Target, the YlxP-like protein from Atopostipes: MELIGIEVYIRFHYIESLKDKRRIVKSILDKTRHKYQISTAEVDYQDSLKEASLGFGMVTNNRQHAETILQKVINFIDTQSEVEIFKIEWVEA

Starting nanobody (VHH): QVQLVESGGGLVRPGGSLRLSCAASGSISNSFLNGWYRQAPGKQRELVARIGFDGNIKYADSVKGRFTISRDNAKNAVYLQMNSLKPEDTAVYYCNALRVTFGAKEYWGQGTQVTVSS

Backbone model:
């Protein structure tokens, strides 16, 4: 059994309120959780207008498949016009 | 691992064009988000353009329609075609590569100066 995840650090552009930021974050987390059936959370910077840290994780017996899924999550986030990915950390246990 | 070297900066008049090149010492395709950032004096570095590993392209609103990012995987190069340049585009331009695979790592060039002045 392997436990693998990513922490994706994003910067927001043209955000004027924490309400708008939280809407965008919730959308990303909900869509990725439903599409990929993975664990998702906002893990840091909840009170920042400029940044967020998003966590994505899964249990697997196929590391390559899990890495492919998590790379698709990164691609999905990168397609979002409101955000810029500026750091990615892979985590495993 | 990967070294990035920018070139093509210089001084141009408003309305002019420049083509920036970023040469990589190794492969920067398929597993990288590739981008151009810029930093003007006294300001924070900002994303200008990014091309994702599957070819998805993103531009800052201030450069849409004027700048074009491209990537040549065979040459391990990323380009920024800058047209209709404005004084506001004056900055140091940095090439960036963010590896998205396991063991993610970020690479930056040393920068190339672009000055738009009448």
């Amino acid at each position: 059994m392997e436990l693998i995840g990513i922490e994706v650090y994003i910067r927001f552009h043209y955000i004027e309120s924490l309400k708008d930021k939280r809407r965008i974050v919730k959308s990303i987390l909900d869509k990725t959780r439903h599409k990929y059936q993975i664990s998702t959370a906002e893990v840091d910077y909840q009170d920042s207008l400029k940044e967020a840290s998003l966590g994505f994780g899964m249990v697997t017996n196929n590391r390559q498949h899990a890495e492919t899924i998590l790379q698709k999550v990164i691609n999905f986030i990168d397609t979002q016009s409101e955000v810029e990915i500026f750091k990615i950390e892979w985590v495993e246990a | 691992q990967v070294q990035l070297v920018e070139s093509g900066g210089g001084l141009v008049r408003p309305g002019g064009s420049l083509r920036l090149s970023c040469a990589a010492s190794g492969s920067i395709s398929n597993s990288f988000l590739n981008g151009w950032y810029r930093q003007a004096p006294g300001k924070q570095r900002e994303l200008v353009a990014r091309i994702g590993f599957d070819g998805n392209i993103k531009y800052a609103d201030s450069v849409k329609g004027r700048f074009t990012i491209s990537r040549d995987n065979a040459k391990n190069a990323v380009y920024l075609q800058m047209n209709s340049l404005k004084p506001e585009d004056t900055a140091v331009y940095y090439c960036n590569a963010l590896r998205v695979t396991f063991g993610a790592k970020e690479y930056w060039g040393q920068g190339t100066q672009v000055t738009v002045s009448s």

The modelled site spanned a target helix carrying Ile74, Asn75, Asp78 and Thr79 and the strand residues from Val83 to Trp90. The nanobody approached it with all three CDRs and framework residues including Tyr37 and Leu47. Numbering is sequential along each chain rather than by an antibody scheme, and every substitution was in the binder. All structures and outcomes were computed, with no binding measured.

The first variant was p.Arg50Asp + p.Asn56Lys, in CDR2. Arg50 had formed a salt bridge with target Asp78 and a hydrogen bond to the target Ile85 backbone, while Asn56 lay against target Thr79. It came out far behind the starting design in the prediction and could not be placed reliably. Putting an acid opposite Asp78 probably replaced attraction with repulsion, although the lysine may have contributed.

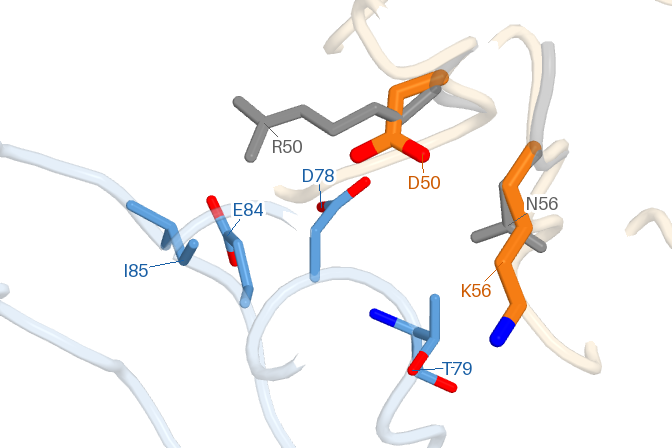
p.Arg50Asp + p.Asn56Lys laid onto the earlier pose, with old side chains gray, new ones orange and target Asp78, Thr79, Glu84 and Ile85 blue. These views use one predicted model apiece and draw its polar contacts as dashes; the description keeps to bonds found in a majority of the models.

In p.Phe53Gly + p.Phe102Pro, two aromatic rings were removed, one in CDR2 touching target Asn75 and one in CDR3 touching target Trp90 and Glu92. The prediction put this variant far ahead, making it the running best. Gly53 only grazed Asn75, Pro102 rested on target Glu67 and Trp90, and hydrogen bonds from binder Asp54 and Val100 disappeared. The contacts did not explain the gain; glycine may have relieved crowding, or proline stiffened CDR3.

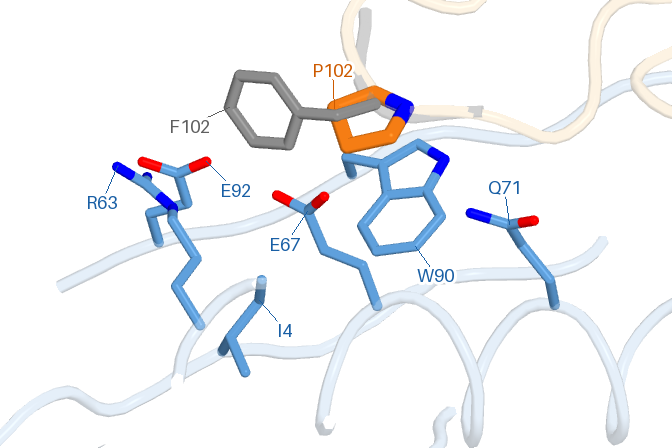
p.Phe102Pro near target Glu67, Trp90 and Glu92.

The variant p.Pro102Leu + p.Ala104Val replaced that proline and enlarged a CDR3 alanine lying on target Ile88. It fell far behind the running best. The pose shifted: Leu102 made a backbone hydrogen bond to target Glu67, Val104 met target Trp90, and binder Tyr37 left target Glu84. Added bulk may have displaced the nanobody.

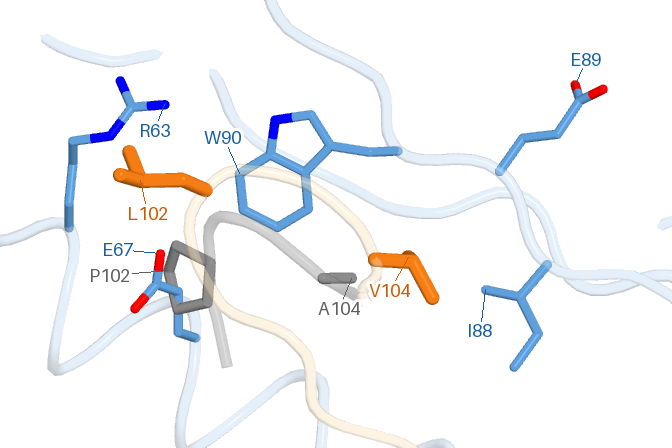
p.Pro102Leu + p.Ala104Val near target Glu67, Ile88 and Trp90, with the old binder laid onto the new pose.

The substitution p.Leu98Phe changed another CDR3 neighbor of target Ile88 and came out behind. The ring met target Phe86 instead, and binder Leu33 lost target Ile85, suggesting that leucine fitted this hydrophobic patch better.

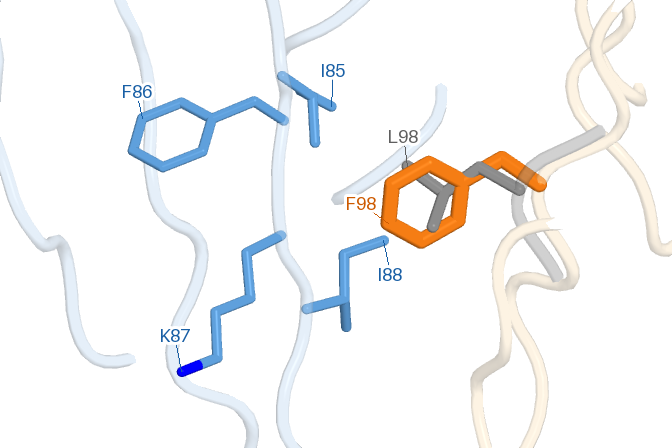
p.Leu98Phe beside target Ile85, Phe86 and Ile88.

Next, p.Asn56Tyr + p.Glu106Ala altered the contact with target Thr79 and a CDR3 glutamate that brushed target Phe86. This pair came out far behind. Tyr56 still touched Thr79, while Ala106 had no consistent partner. These small changes left the size of the loss unexplained.

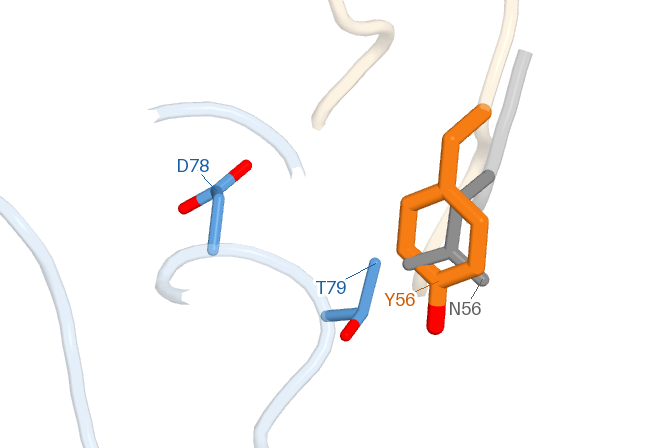
p.Asn56Tyr beside target Asp78 and Thr79.

In p.Arg50Trp + p.Gly53Leu, hydrophobic residues replaced the arginine paired with target Asp78 and the glycine near target Asn75. The prediction placed it far behind, with no dependable binding arrangement. Tryptophan cannot form the salt bridge, and leucine may have crowded the helix.

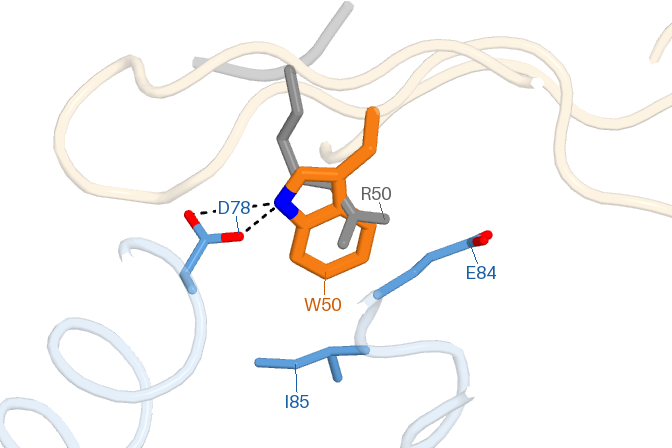
p.Arg50Trp facing target Asp78, Glu84 and Ile85.

With p.Val100Ile, one carbon was added to a CDR3 side chain resting on target Ile74 and Ile88. It came out ahead and became the running best. Ile100 kept both contacts and reached target Gln71, and its backbone hydrogen-bonded to target Trp90. The backbone of binder Gly53 also bonded to target Asn75. Isoleucine probably filled the space between helix and strand more completely.

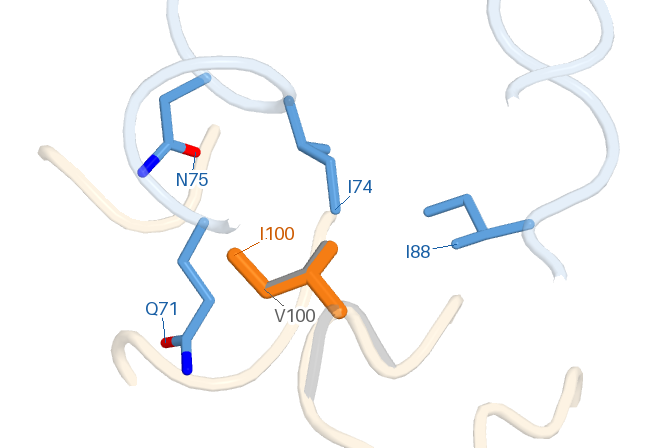
p.Val100Ile among target Gln71, Ile74 and Ile88.

The substitution p.Leu33Ser shortened a CDR1 side chain that touched target Asp78 and Ile85. It landed far behind, and the complex could not be modelled with confidence. A small polar residue presumably left a gap where leucine had bridged helix and strand.

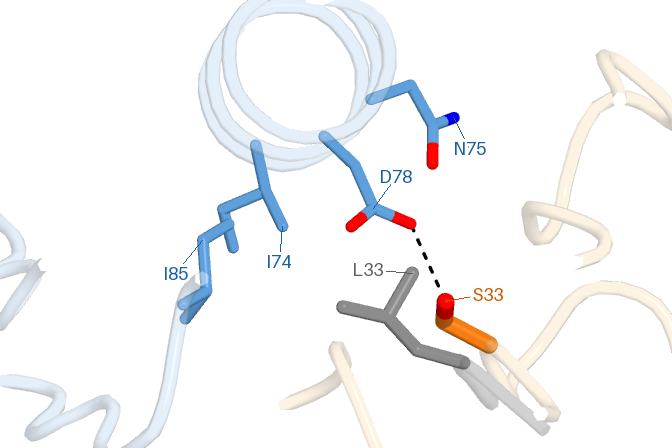
p.Leu33Ser near target Asp78 and Ile85.

The variant p.Arg50Phe + p.Ile100Val removed the arginine at target Asp78 and trimmed the isoleucine at target Gln71, Ile74 and Ile88. It came out far behind, its placement uncertain. Since earlier designs had docked with Val100, losing the arginine was the likelier main cause.

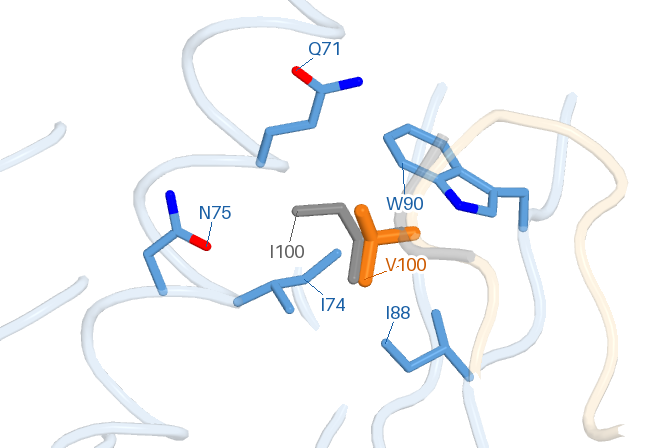
p.Ile100Val near target Gln71, Ile74, Ile88 and Trp90.

Tested alone, p.Pro102Leu replaced the proline on target Glu67 and Trp90, and it trailed the running best. Leucine touched target Trp90 and Glu92, as the original phenylalanine had. Proline's compact ring and restricted backbone may have suited this loop better.

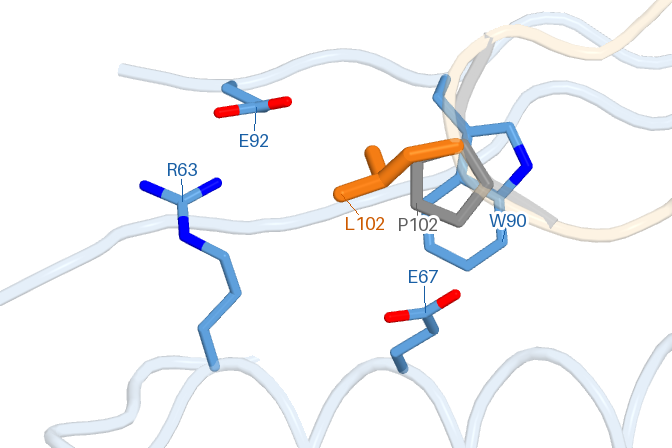
p.Pro102Leu beside target Glu67, Trp90 and Glu92.

In p.Asn30Ser + p.Ala104Ser, serines replaced a CDR1 residue with no regular target contact and the alanine on target Ile88. This variant came out ahead, and both serines were carried forward. Ser30 still had no steady partner, and Ser104 stayed on Ile88. The unchanged contacts neither explained the gain nor showed which substitution mattered.

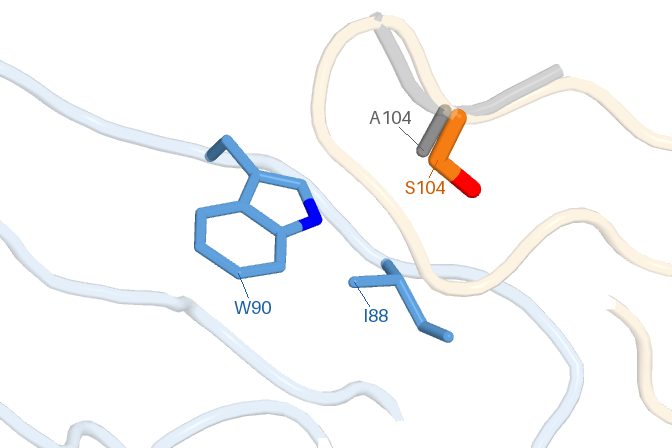
p.Ala104Ser near target Ile88 and Trp90.

The substitution p.Glu106Asp shortened the acid at the edge of target Phe86. It came out level in the prediction and was not kept. Aspartate had the same charge and the same marginal contact, so little presumably changed.

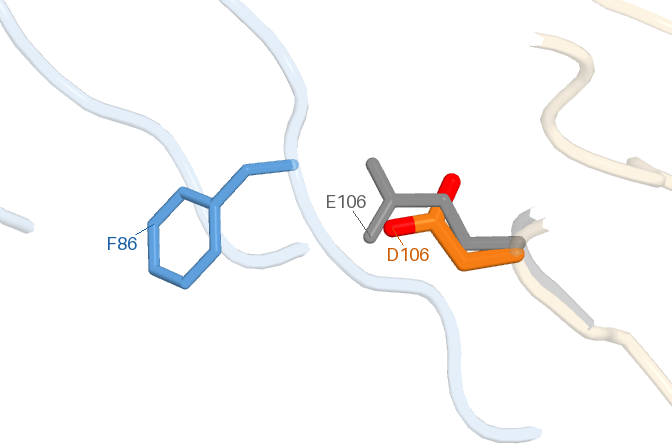
p.Glu106Asp beside target Phe86.

Two side chains grew in p.Lys58Arg + p.Ile100Trp. Lys58, in CDR2, had formed a salt bridge with target Asp78 and hydrogen bonds to the target backbone at Asp78 and Val83; Ile100 had touched target Gln71, Ile74 and Ile88. The variant fell far behind. Arg58 preserved the lysine's interactions, and Trp100 spread to target Glu67 and Leu70, but binder Leu33 moved off target Asp78 and Ile85. The large ring may have gained contacts at the expense of overall fit.

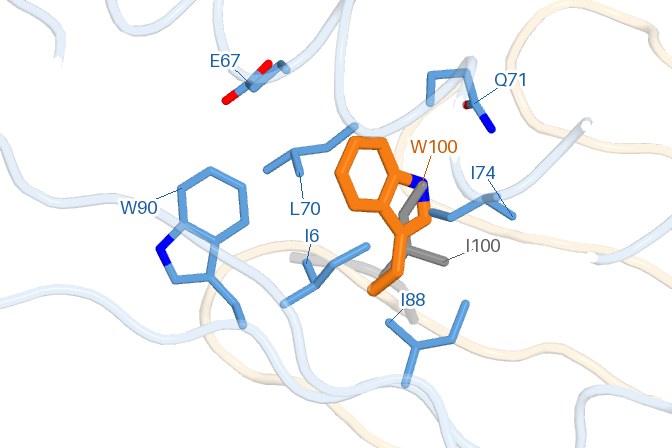
p.Ile100Trp among target Glu67, Leu70, Ile74 and Ile88, with the old binder laid onto the new pose.

The variant p.Asn34Thr + p.Glu106Asn changed a CDR1 residue lacking steady target contact and the glutamate skimming target Phe86. It came out ahead and took over as the running best. Thr34 made no lasting contact, whereas Asn106 hydrogen-bonded to the Phe86 backbone. An amide can donate a hydrogen bond where a carboxylate cannot, which may have helped, though an indirect effect of Thr34 remained possible.

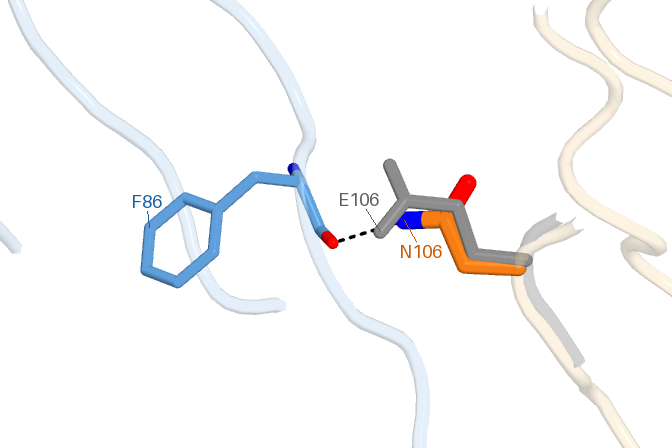
p.Glu106Asn beside target Phe86.

In p.Arg50Tyr + p.Pro102Arg, the arginine engaging target Asp78 and Ile85 was exchanged along with the proline on target Glu67 and Trp90. The prediction left it far behind. Tyr50 hydrogen-bonded to Asp78 but offered no charge and no bond to Ile85. Arg102 formed salt bridges with target Glu67 and Glu92, yet lay close to the similarly charged target Arg63. The new ion pairs apparently failed to offset what was lost.

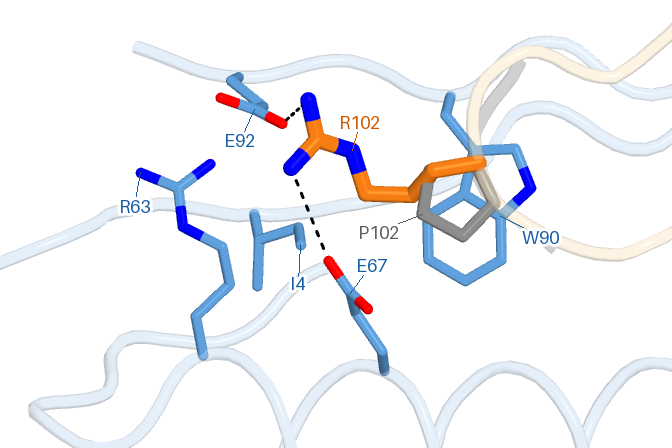
p.Pro102Arg near target Arg63, Glu67 and Glu92.

The pair p.Thr101Leu + p.Ser104Phe altered CDR3 along the strand. The Thr101 backbone had hydrogen-bonded to target Trp90, and Ser104 by now both touched target Ile88 and bonded to its backbone. This variant came out far behind and yielded no trustworthy pose. Either larger side chain might have kept the loop from lying close to the strand.

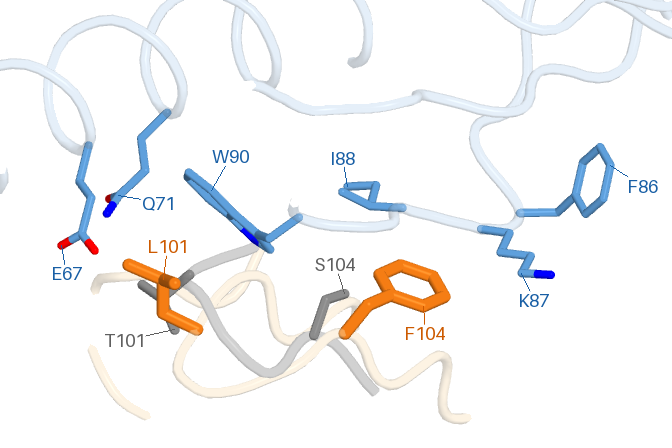
p.Thr101Leu + p.Ser104Phe near target Ile88 and Trp90.

With p.Asn56Ile, the neighbor of target Thr79 became hydrophobic. The prediction was about even, so asparagine stayed. Isoleucine kept the contact, suggesting that this position did not depend on an amide.

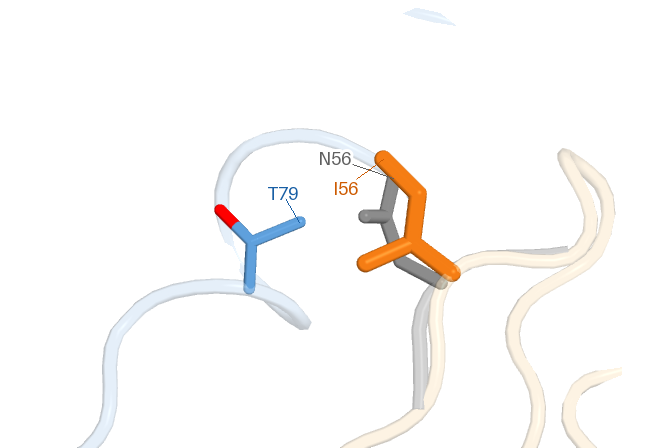
p.Asn56Ile beside target Thr79.

The variant p.Leu98Tyr + p.Pro102Ile replaced the leucine then touching target Ile85 and Ile88, and the proline on target Glu67 and Trp90. It came out far behind. Ile102 retained the proline's partners, and Tyr98 reached target Lys87 and bonded to the Ile88 backbone, but both Tyr98 and binder Leu33 lost Ile85. As with phenylalanine, a ring at 98 seemed to disturb neighboring packing, though losing proline may also have mattered.

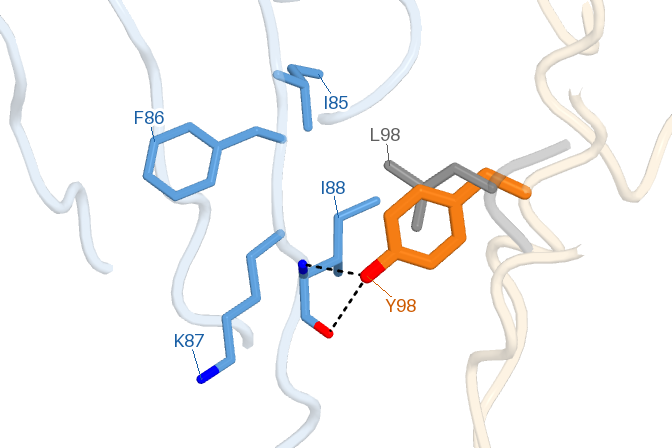
p.Leu98Tyr beside target Ile85, Lys87 and Ile88.

In p.Leu33Ile + p.Gly52Pro, the leucine on target Asp78 and Ile85 changed together with a CDR2 glycine lightly touching target Asn75 and Asp78. The result lay far behind the running best. Ile33 touched only Asp78, Pro52 added no contacts, and binder Arg50 and Gly53 lost their hydrogen bonds to Ile85 and Asn75. Isoleucine's different branching, or distortion of CDR2 by proline, could have been responsible.

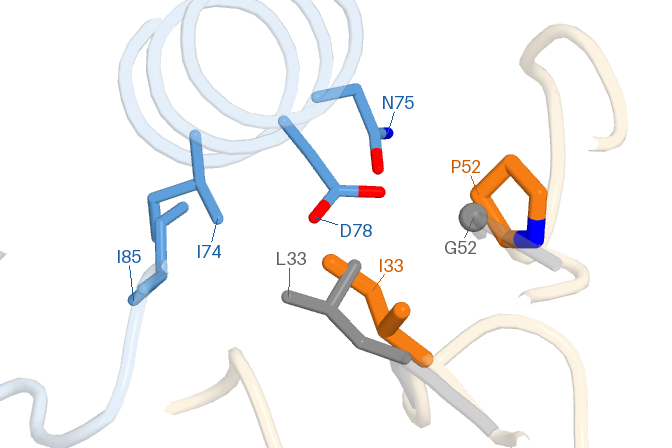
p.Leu33Ile + p.Gly52Pro near target Asn75, Asp78 and Ile85.

The best design overall carried p.Asn30Ser + p.Asn34Thr + p.Phe53Gly + p.Val100Ile + p.Phe102Pro + p.Ala104Ser + p.Glu106Asn. It came out far ahead of the start in the prediction, with a confidently modelled interface.

Final sequence: QVQLVESGGGLVRPGGSLRLSCAASGSISSSFLTGWYRQAPGKQRELVARIGGDGNIKYADSVKGRFTISRDNAKNAVYLQMNSLKPEDTAVYYCNALRITPGSKNYWGQGTQVTVSS

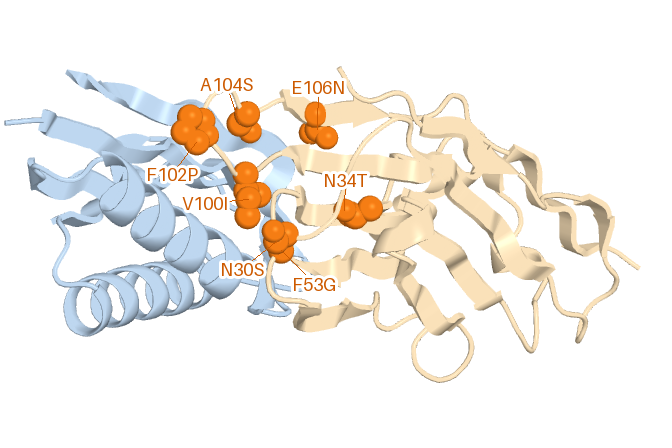
The final complex, with the target pale blue, the binder pale orange and side chains differing from the start as orange spheres.

The predictions favored positive charge at target Asp78, supplied by binder Arg50 and Lys58, both of which also bonded to the target backbone. Over target Ile74, Ile85 and Ile88, they favored medium-sized aliphatic side chains: binder Leu33, Leu98 and Ile100. The target strand at Phe86, Ile88 and Trp90 offered hydrogen bonds to binder Asn106, Ser104 and the backbone of residues 100 and 101, while framework Tyr37 and Leu47 covered target Glu84. The preferred designs had compact binder residues at target Asn75 (Gly53) and at target Glu67 and Trp90 (Pro102).

The predictions argued against shrinking binder Leu33, placing an aromatic ring at 98 or giving up Pro102. Variants that replaced Arg50 or added bulk at 104, or tryptophan at 100, also fell far behind, although each carried a second substitution. Overall, the models favored close fit and preserved charge pairing over larger side chains with more contacts.